# Mutating a minibinder against a DUF3168 protein

The target is a DUF3168 domain-containing protein from Roseobacteraceae.

Target sequence: MEETLFQVLSPLGHPVVWGVFDEEQPYPQISLQQISGPGNHTLTGRGGIETARVQINVDAETYLDARDTAAQIALALEAIRNTGGIVRCYELNRRAAHSAADGDVIRRFSLDFKVRYRA

Starting binder sequence: STLHVLEYEAPLRDARRVRRVNFRAARREPGVNYGMAEQERDGRAVFKVMLLAPSLRQIRRAPRRVARAVRRELRRQGIPFVEAERPTTTN

Predicted structure:
């Protein structure tokens, strides 16, 4: 799942991290985090389909960059059909927020996605 | 394009330093998109450095250079690490 989501988002041309950025990287920055308990224990069919809830954060220097990058992410994920073990992704939520970083104001958009995948 | 995944385990207490080493090594490869993943397993940190080269002809050796740079720097800092048996490669 992690590898496929990176591969799908990588063409956007921004750094992609599962977790946190530790050093200065160019903005916009895309970070992913699995929010809900592991789909390893979800109801499975014969194909072993699991469900994960993934939060995607876009941090950018401007509101417009954050919003536009978030929209591009949503389009890329909604286009996934049986790719790299991911069956489909569904957008659950999209919200704007502020991210404070050592006195700088960074603009953030956060998306929650439901990801159905073969484990 | 080709996805290359480099996987390492290290002590959880060293996770911030390992993360920094990974980013620095990957950032030095200017034709390669990179991503990172970090998980905890059995009290250890598991790192994946994901590298996607836009052209197989131009940047086929970048994953090997990143892996070599990471190993060299982790050894220099005295950080114990264990590599995954085989790197994952996908189309």
């Amino acid at each position: 799942m992690e590898e496929t989501l990176f591969q799908v988002l990588s063409p956007l041309g921004h750094p992609v991290v599962w977790g946190v950025f530790d050093e200065e990287q160019p903005y916009p920055q895309i970070s992913l985090q699995q929010i809900s308990g592991p789909g390893n224990h979800t109801l499975t069919g014969r194909g072993g389909i699991e469900t994960a809830r993934v939060q995607i954060n876009v941090d950018a220097e401007t509101y417009l960059d954050a919003r536009d990058t978030a929209a591009q992410i949503a389009l890329a994920l909604e286009a996934i059909r049986n790719t790299g073990g991911i069956v489909r992704c569904y957008e659950l939520n999209r919200r704007a927020a502020h991210s404070a970083a050592d006195g700088d104001v960074i603009r953030r958009f956060s998306l929650d996605f439901k990801v159905r995948y073969r484990a | 394009s080709t996805l290359h995944v480099l996987e390492y385990e290290a002590p959880l207490r060293d996770a911030r330093r390992v993360r920094r080493v990974n980013f620095r090594a990957a950032r030095r490869e200017p034709g390669v998109n990179y991503g990172m993943a970090e998980q905890e397993r059995d009290g250890r940190a598991v790192f994946k450095v994901m590298l996607l080269a836009p052209s197989l002809r131009q940047i086929r050796r970048a994953p090997r250079r990143v892996a070599r740079a990471v190993r060299r720097e982790l050894r220099r800092q005295g950080i114990p690490f264990v590599e995954a048996e085989r790197p994952t490669t996908t189309n």

All structures and binding effects described here come from computation, not measurement.

## Candidate 1: V5D, Y34W and E38D

In the binder's strands, Val5 grazes target Glu3, Tyr34 hydrogen-bonds to target Gln25, and Glu38 brushes target Trp18. What happens when they become aspartate, tryptophan and aspartate, respectively?

The candidate ranks worse than the starting design, which remains the baseline. It has no reliable pose, and the loss cannot be assigned to any one mutation.

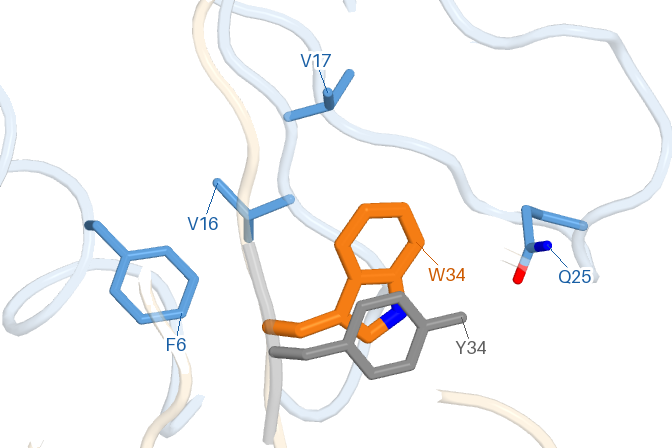
Y34W beside target Phe6, Val16, Val17 and Gln25, with the old side chain gray, the new one orange and target residues blue. Here and below, any dashes link polar atoms that lie close in one sampled model; the description keeps to bonds found in a majority of the models.

## Candidate 2: F23M

Phe23, in the binder's first helix, rests against target Val17, Phe21 and Gln25. How does methionine fare there?

The mutation is predicted to weaken binding, and the binder's placement becomes uncertain. This baseline may depend on the rigid ring to hold that patch.

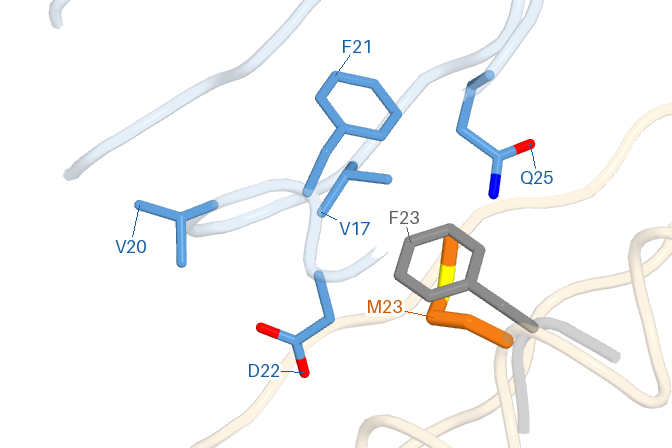
F23M with target Val17, Phe21 and Gln25.

## Candidate 3: L3F

Leu3, on the binder's first strand, lies against Glu3, Phe6 and Gln7 of a target helix. What does an aromatic ring do here?

The candidate ranks about level with the baseline and is not kept. Phenylalanine touches the same residues, so there appears to be room for it, with no evident benefit in this setting.

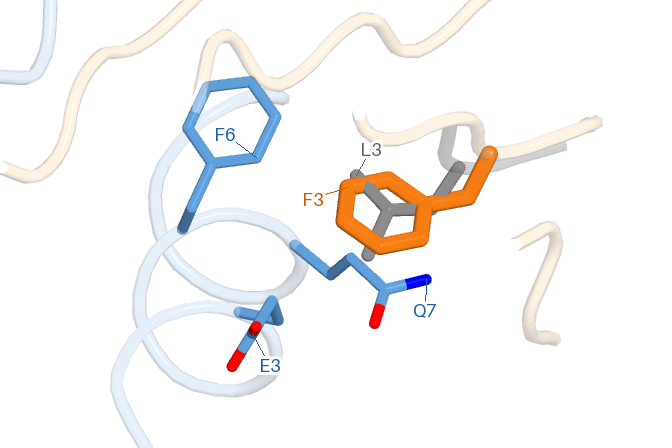
L3F with target Glu3, Phe6 and Gln7.

## Candidate 4: R20Y

The binder's helical Arg20 forms salt bridges with Asp22 and Glu23 in a target loop and also leans on Glu23. What follows from putting tyrosine there?

The change is computed to be unfavorable, with no dependable pose. Tyrosine cannot form salt bridges, which this baseline probably relies on.

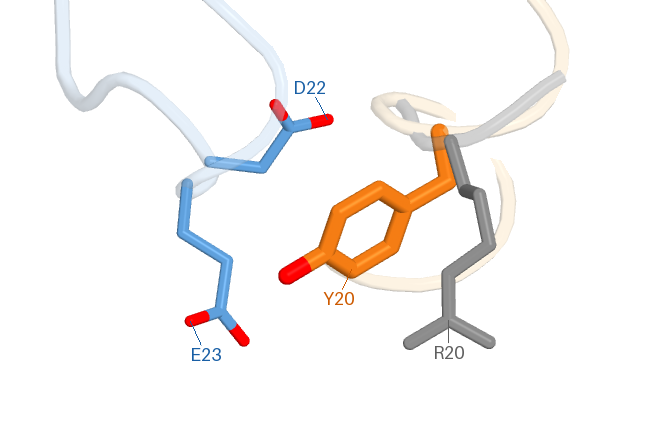
R20Y near target Asp22 and Glu23.

## Candidate 5: G35S

Gly35, in the binder's second strand, makes only faint contact with target Phe6 and Val16. How is a small polar side chain received?

Serine ranks worse, and the complex is not modelled with confidence. Even a short side chain may crowd the place where this strand approaches the target.

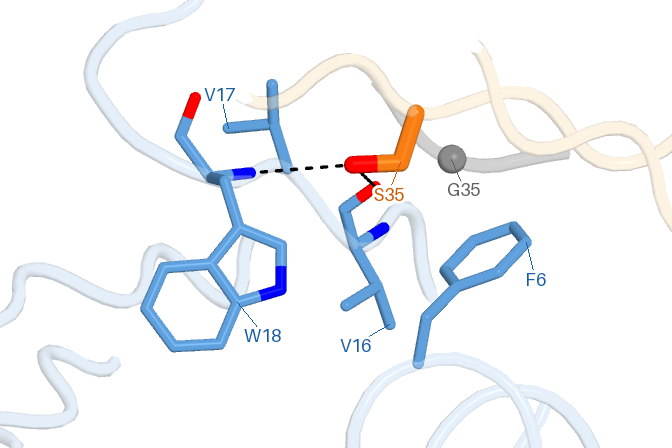
G35S among target Phe6, Val16, Val17 and Trp18.

## Candidate 6: R20N

Binder Arg20 still pairs with target Asp22 and Glu23. What if it becomes asparagine, which is polar but neutral?

Weaker binding is predicted, without a settled pose. Asparagine lacks both the charge and the reach of arginine, so it likely leaves the acidic loop without a good partner.

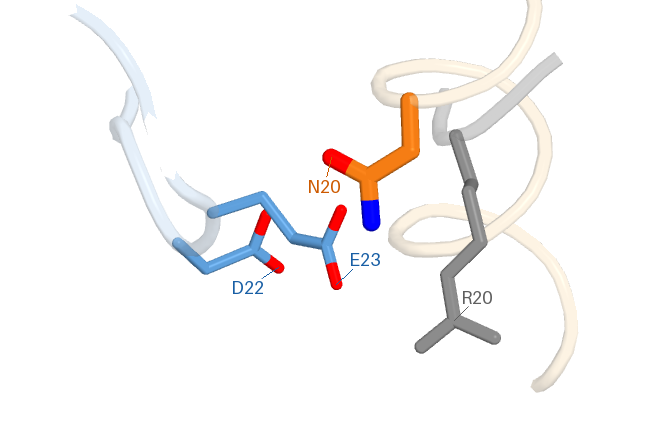
R20N near target Asp22 and Glu23.

## Candidate 7: R20Y, Y34W and M50Y

Binder Arg20 pairs with target Asp22 and Glu23, and binder Tyr34 hydrogen-bonds to target Gln25. Met50, on the binder's third strand, sits against target Glu3 and Phe6. How do tyrosine at 20, tryptophan at 34 and tyrosine at 50 fare together?

The combination is predicted to strengthen binding and becomes the baseline. Tyr20 lies against target Glu23, Trp34 against target Pro15 and Gln25, and Tyr50 against the same partners as Met50. Binder Phe23 also reaches target Asp22. The salt bridges at position 20 disappear, as do those from binder Arg24 to target Glu23 and binder Lys48 to target Glu3.

Broader aromatic packing plausibly outweighs the lost charge pairs. No mutation can take sole credit, but R20Y ranks worse alone, so its effect seems to be offset or altered by the others.

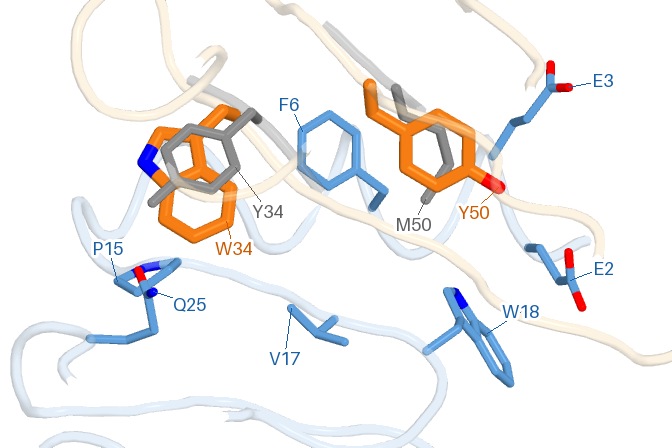
M50Y and Y34W with target Glu3, Phe6, Pro15, Val17 and Gln25.

## Candidate 8: F23M

Binder Phe23 now touches target Val17, Phe21, Asp22 and Gln25. What does methionine do in these surroundings?

Here it is computed to be favorable, and it joins the baseline. Met23 keeps the contacts with target Val17, Phe21 and Gln25 but leaves Asp22, while binder Met36 loses its packing against target Val17.

These contacts do not explain the reversal from candidate 2. One possibility is that a flexible side chain fits better once bulky Trp34 shares this part of the target.

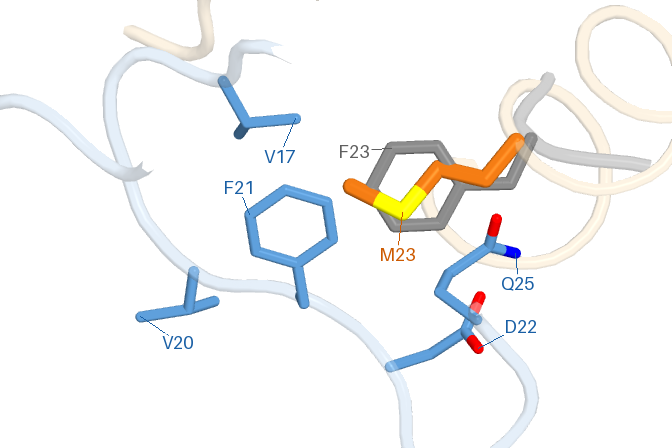
F23M with target Val17, Phe21, Asp22 and Gln25.

## Candidate 9: Y50E

Binder Tyr50 covers target Glu3 and Phe6. What is the effect of glutamate at this position?

The candidate ranks far worse and yields no trustworthy pose. Glutamate would put a negative charge beside target Glu3 and remove the nonpolar surface that both methionine and tyrosine offer to Phe6.

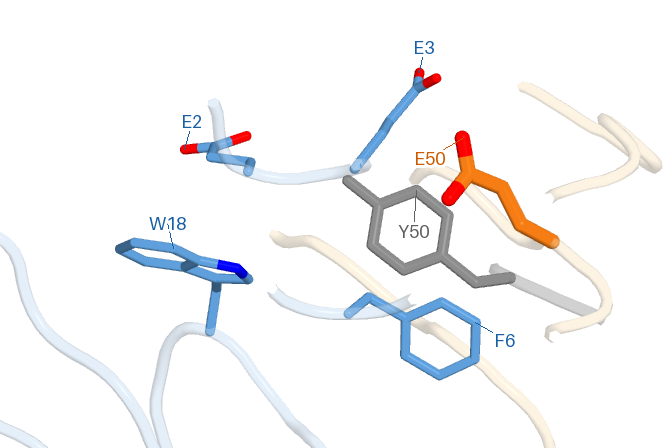
Y50E laid onto the baseline's pose, near target Glu2, Glu3, Phe6 and Trp18.

## Candidate 10: W34Y

In the current baseline, binder Trp34 spans target Pro15, Val17 and Gln25. What comes of restoring the original tyrosine?

The reversal is predicted to weaken binding sharply, leaving the pose in doubt. Although tyrosine serves in the starting design, this baseline appears to need the wider indole ring.

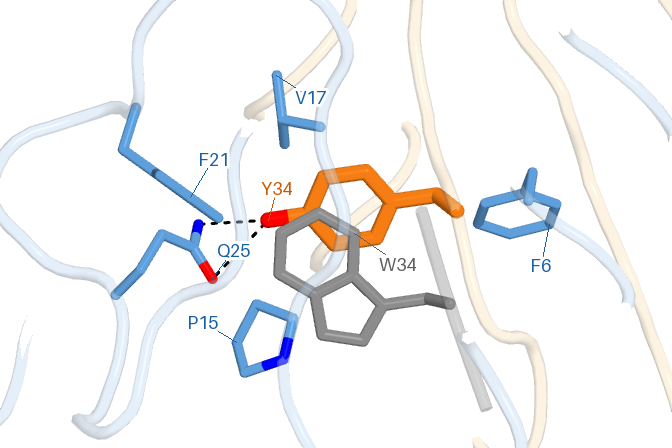
W34Y with target Pro15, Val17, Phe21 and Gln25.

## Candidate 11: L52F

Leu52, on the binder's third strand, nestles against target Phe6 and Gln7. How does a larger hydrophobic residue compare?

Phenylalanine is computed to be highly unfavorable, and no convincing complex emerges. Its rigid ring may not fit the space that leucine fills against the target helix.

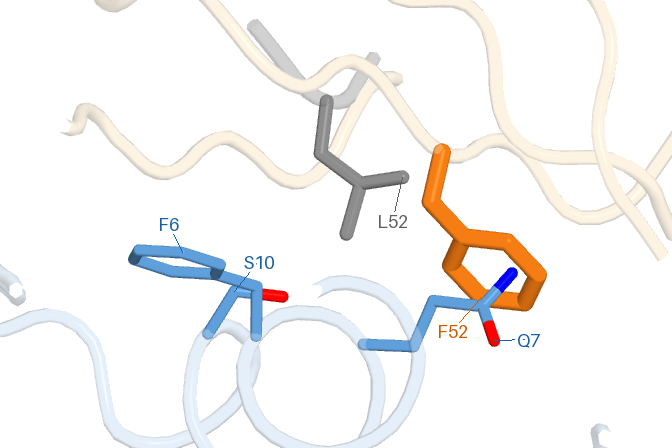
L52F facing target Phe6, Gln7 and Ser10.

## Candidate 12: G35L

Binder Gly35 still only skims target Phe6 and Val16. What happens with leucine beside these nonpolar residues?

Predicted binding is much weaker, and the binder has no clear placement. With serine also unfavorable, lack of space is a likelier cause than polarity. Glycine's sparse contacts need not mean there is a cavity to fill.

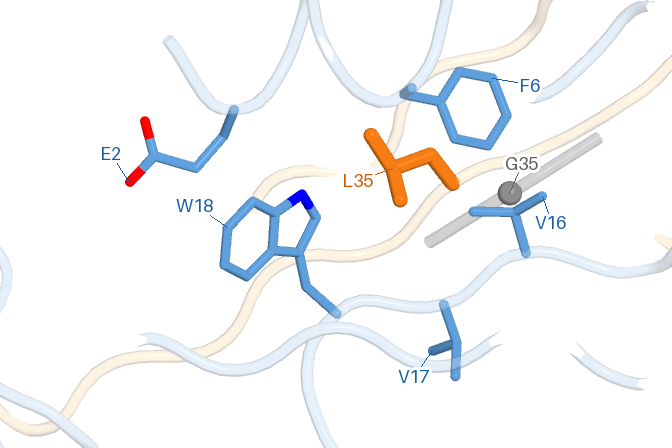
G35L among target Phe6, Val16, Val17 and Trp18.

## Candidate 13: W34M

Binder Trp34 lies across target Pro15, Val17 and Gln25. How does a flexible hydrophobic chain perform in its place?

Methionine ranks far below the baseline, with no reliable pose. Taken with W34Y, this suggests that the size and flat shape of tryptophan matter here, beyond hydrophobicity alone.

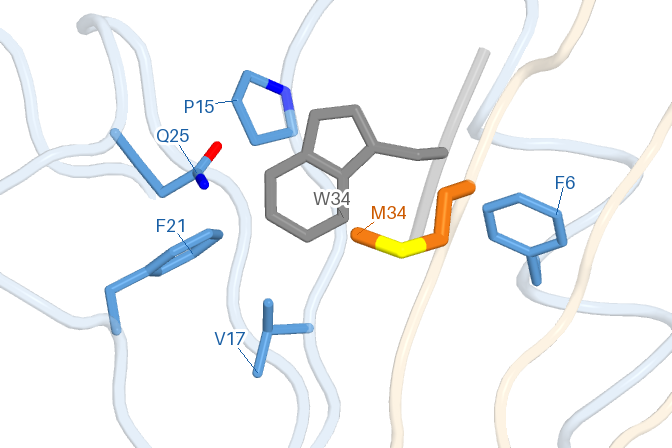
W34M with target Pro15, Val17, Phe21 and Gln25.

## Candidate 14: Y20L, A37G and N91L

Binder Tyr20 now touches target Asp22 and Glu24 and hydrogen-bonds to the latter. Binder Ala37 rests on target Trp18, and the binder's last residue, Asn91, hydrogen-bonds to target Gln7. What do leucine at 20 and 91 and glycine at 37 do together?

The set is computed to be strongly unfavorable, and its pose is uncertain. Leucine cannot make the side-chain hydrogen bonds, and glycine removes the methyl group facing target Trp18. Any of these losses could contribute.

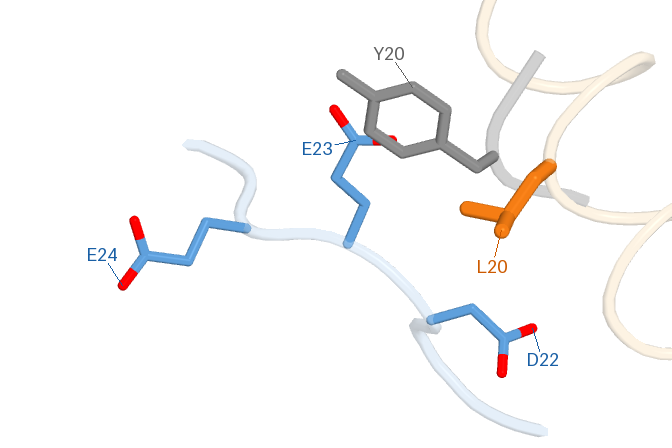
Y20L near target Asp22, Glu23 and Glu24.

## Candidate 15: M36F

The backbone of binder Met36 hydrogen-bonds to that of target Val16 and Trp18, pairing the two proteins' strands. What happens when its side chain becomes phenylalanine?

The mutation is predicted to weaken binding greatly, and no confident arrangement is found. Phenylalanine has the same backbone groups, so the likely trouble is a ring that keeps the strands from lying together.

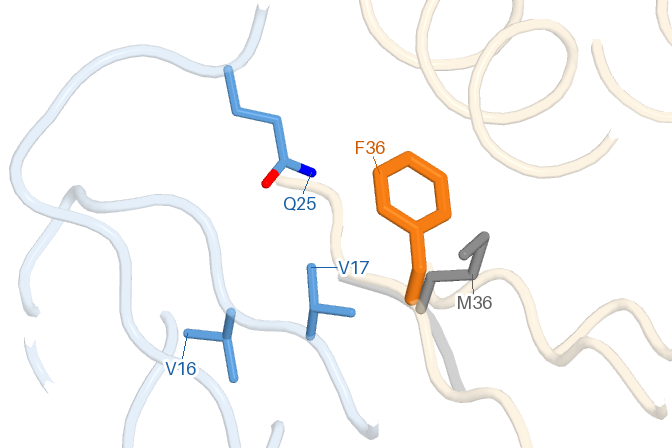
M36F beside target Val16, Val17 and Gln25.

## Candidate 16: E38D

In this baseline, binder Glu38 extends the strand pairing through a backbone hydrogen bond with target Trp18. What is the effect of shortening its side chain while keeping the charge?

Aspartate ranks much worse. It only grazes target Trp18, and the backbone bond is gone. New packing of binder Arg27 on target Gln25 and binder Asn33 on target Ser10 does not compensate. Aspartate generally suits strands less well than glutamate and may fray this end of the pairing.

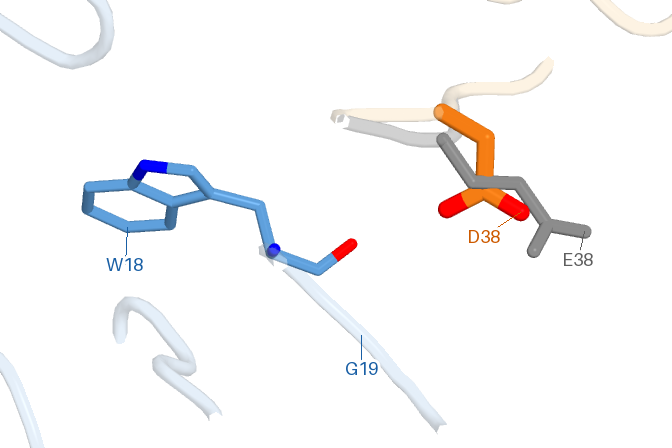
E38D beside target Trp18 and Gly19.

## Candidate 17: R19L, Y20L and M36L

In the binder's first helix, Arg19 leans on target Val20, while Tyr20 contacts target Asp22 and Glu24. Binder Met36 pairs through its backbone with target Val16 and Trp18. How does leucine at all three positions fare?

A large loss of binding is predicted, with no dependable pose. Leucine may be a poor neighbor for the acidic loop, or its branch may disturb the strand pairing. Y20L also appears in candidate 14, but neither candidate isolates it.

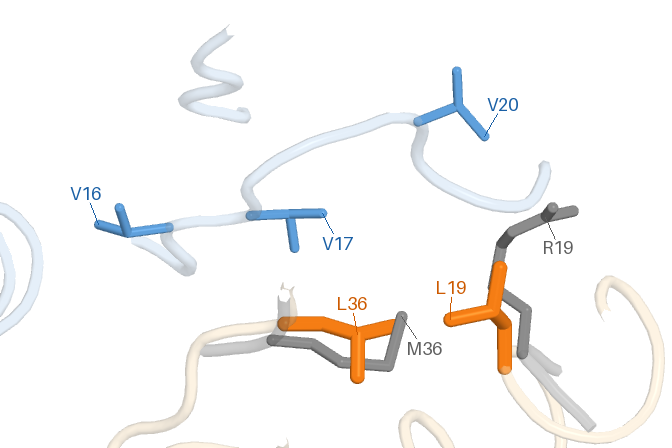
M36L and R19L laid onto the baseline's pose, near target Val16, Val17 and Val20.

## Candidate 18: L52K

Binder Leu52 sits against target Phe6 and Gln7. What does a long, positively charged side chain do there?

Lysine is computed to be very unfavorable, and the binder's position is unresolved. Its charge would probably be partly buried beside target Phe6. Together with L52F, this points to a site that is selective for both shape and nonpolar character.

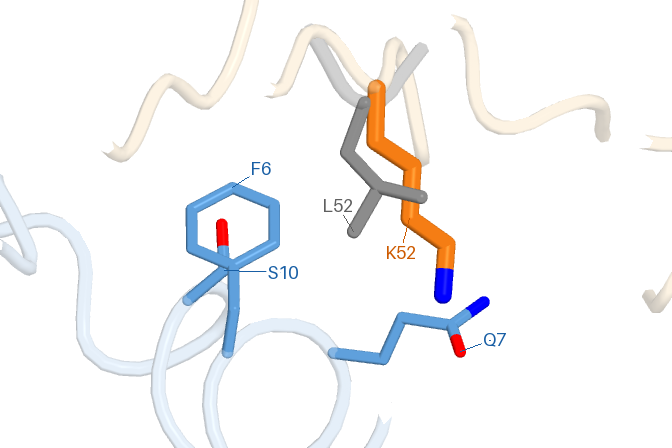
L52K laid onto the baseline's pose, facing target Phe6, Gln7 and Ser10.

## Candidate 19: L3F

Binder Leu3 still contacts target Glu3, Phe6 and Gln7. How does phenylalanine fare on the present baseline?

It is predicted to strengthen binding and is kept. Phe3 touches the same target residues, while binder Leu52 gains contact with target Pro11 and binder Asn33 loses a hydrogen bond to target Ser10. The contacts do not clearly show why a mutation that is neutral in candidate 3 helps now. The ring may work with Tyr50 to cover the target helix more snugly.

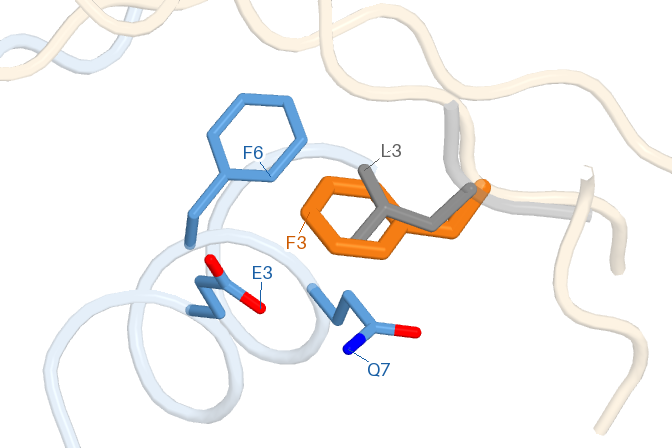
L3F with target Glu3, Phe6 and Gln7.

## The resulting design

Candidate 19 is the best overall. It carries L3F, R20Y, F23M, Y34W and M50Y, ranks far better than the starting design, and has a confidently predicted interface.

Final binder sequence: STFHVLEYEAPLRDARRVRYVNMRAARREPGVNWGMAEQERDGRAVFKVYLLAPSLRQIRRAPRRVARAVRRELRRQGIPFVEAERPTTTN

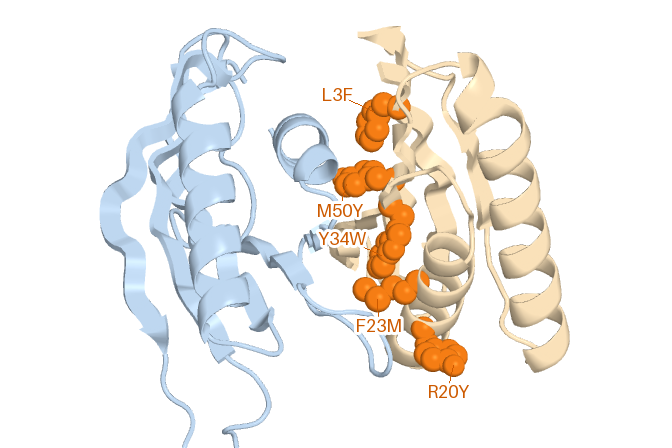
The final complex, with the target pale blue, the binder pale orange and side chains that differ from the start as orange spheres.

## What this target wants from a binder

The predictions favor a binder strand paired with target Val16 to Trp18 through the backbones of binder Met36 and Glu38, with Ala37 against target Trp18. They favor glycine at binder position 35 and disfavor phenylalanine at 36 or aspartate at 38.

Around Phe6 on the target helix, they favor well-fitted hydrophobic packing from binder Phe3, Tyr50 and Leu52. Glutamate at 50 and lysine or phenylalanine at 52 are best avoided. The final model also has polar links from binder Gln39, Arg86 and Asn91 to target Glu2, Glu3 and Gln7, respectively, though none is tested alone.

Over target Val17, Phe21 and Gln25, the predictions favor binder Trp34, which also reaches target Pro15, alongside flexible Met23. Smaller residues at 34 are costly in that setting. At the acidic loop, binder Tyr20 rests on target Asp22, but giving up Arg20 comes out ahead only in company with Y34W and M50Y. Like the preferences at binder positions 3 and 23, that choice appears to depend on the rest of the interface.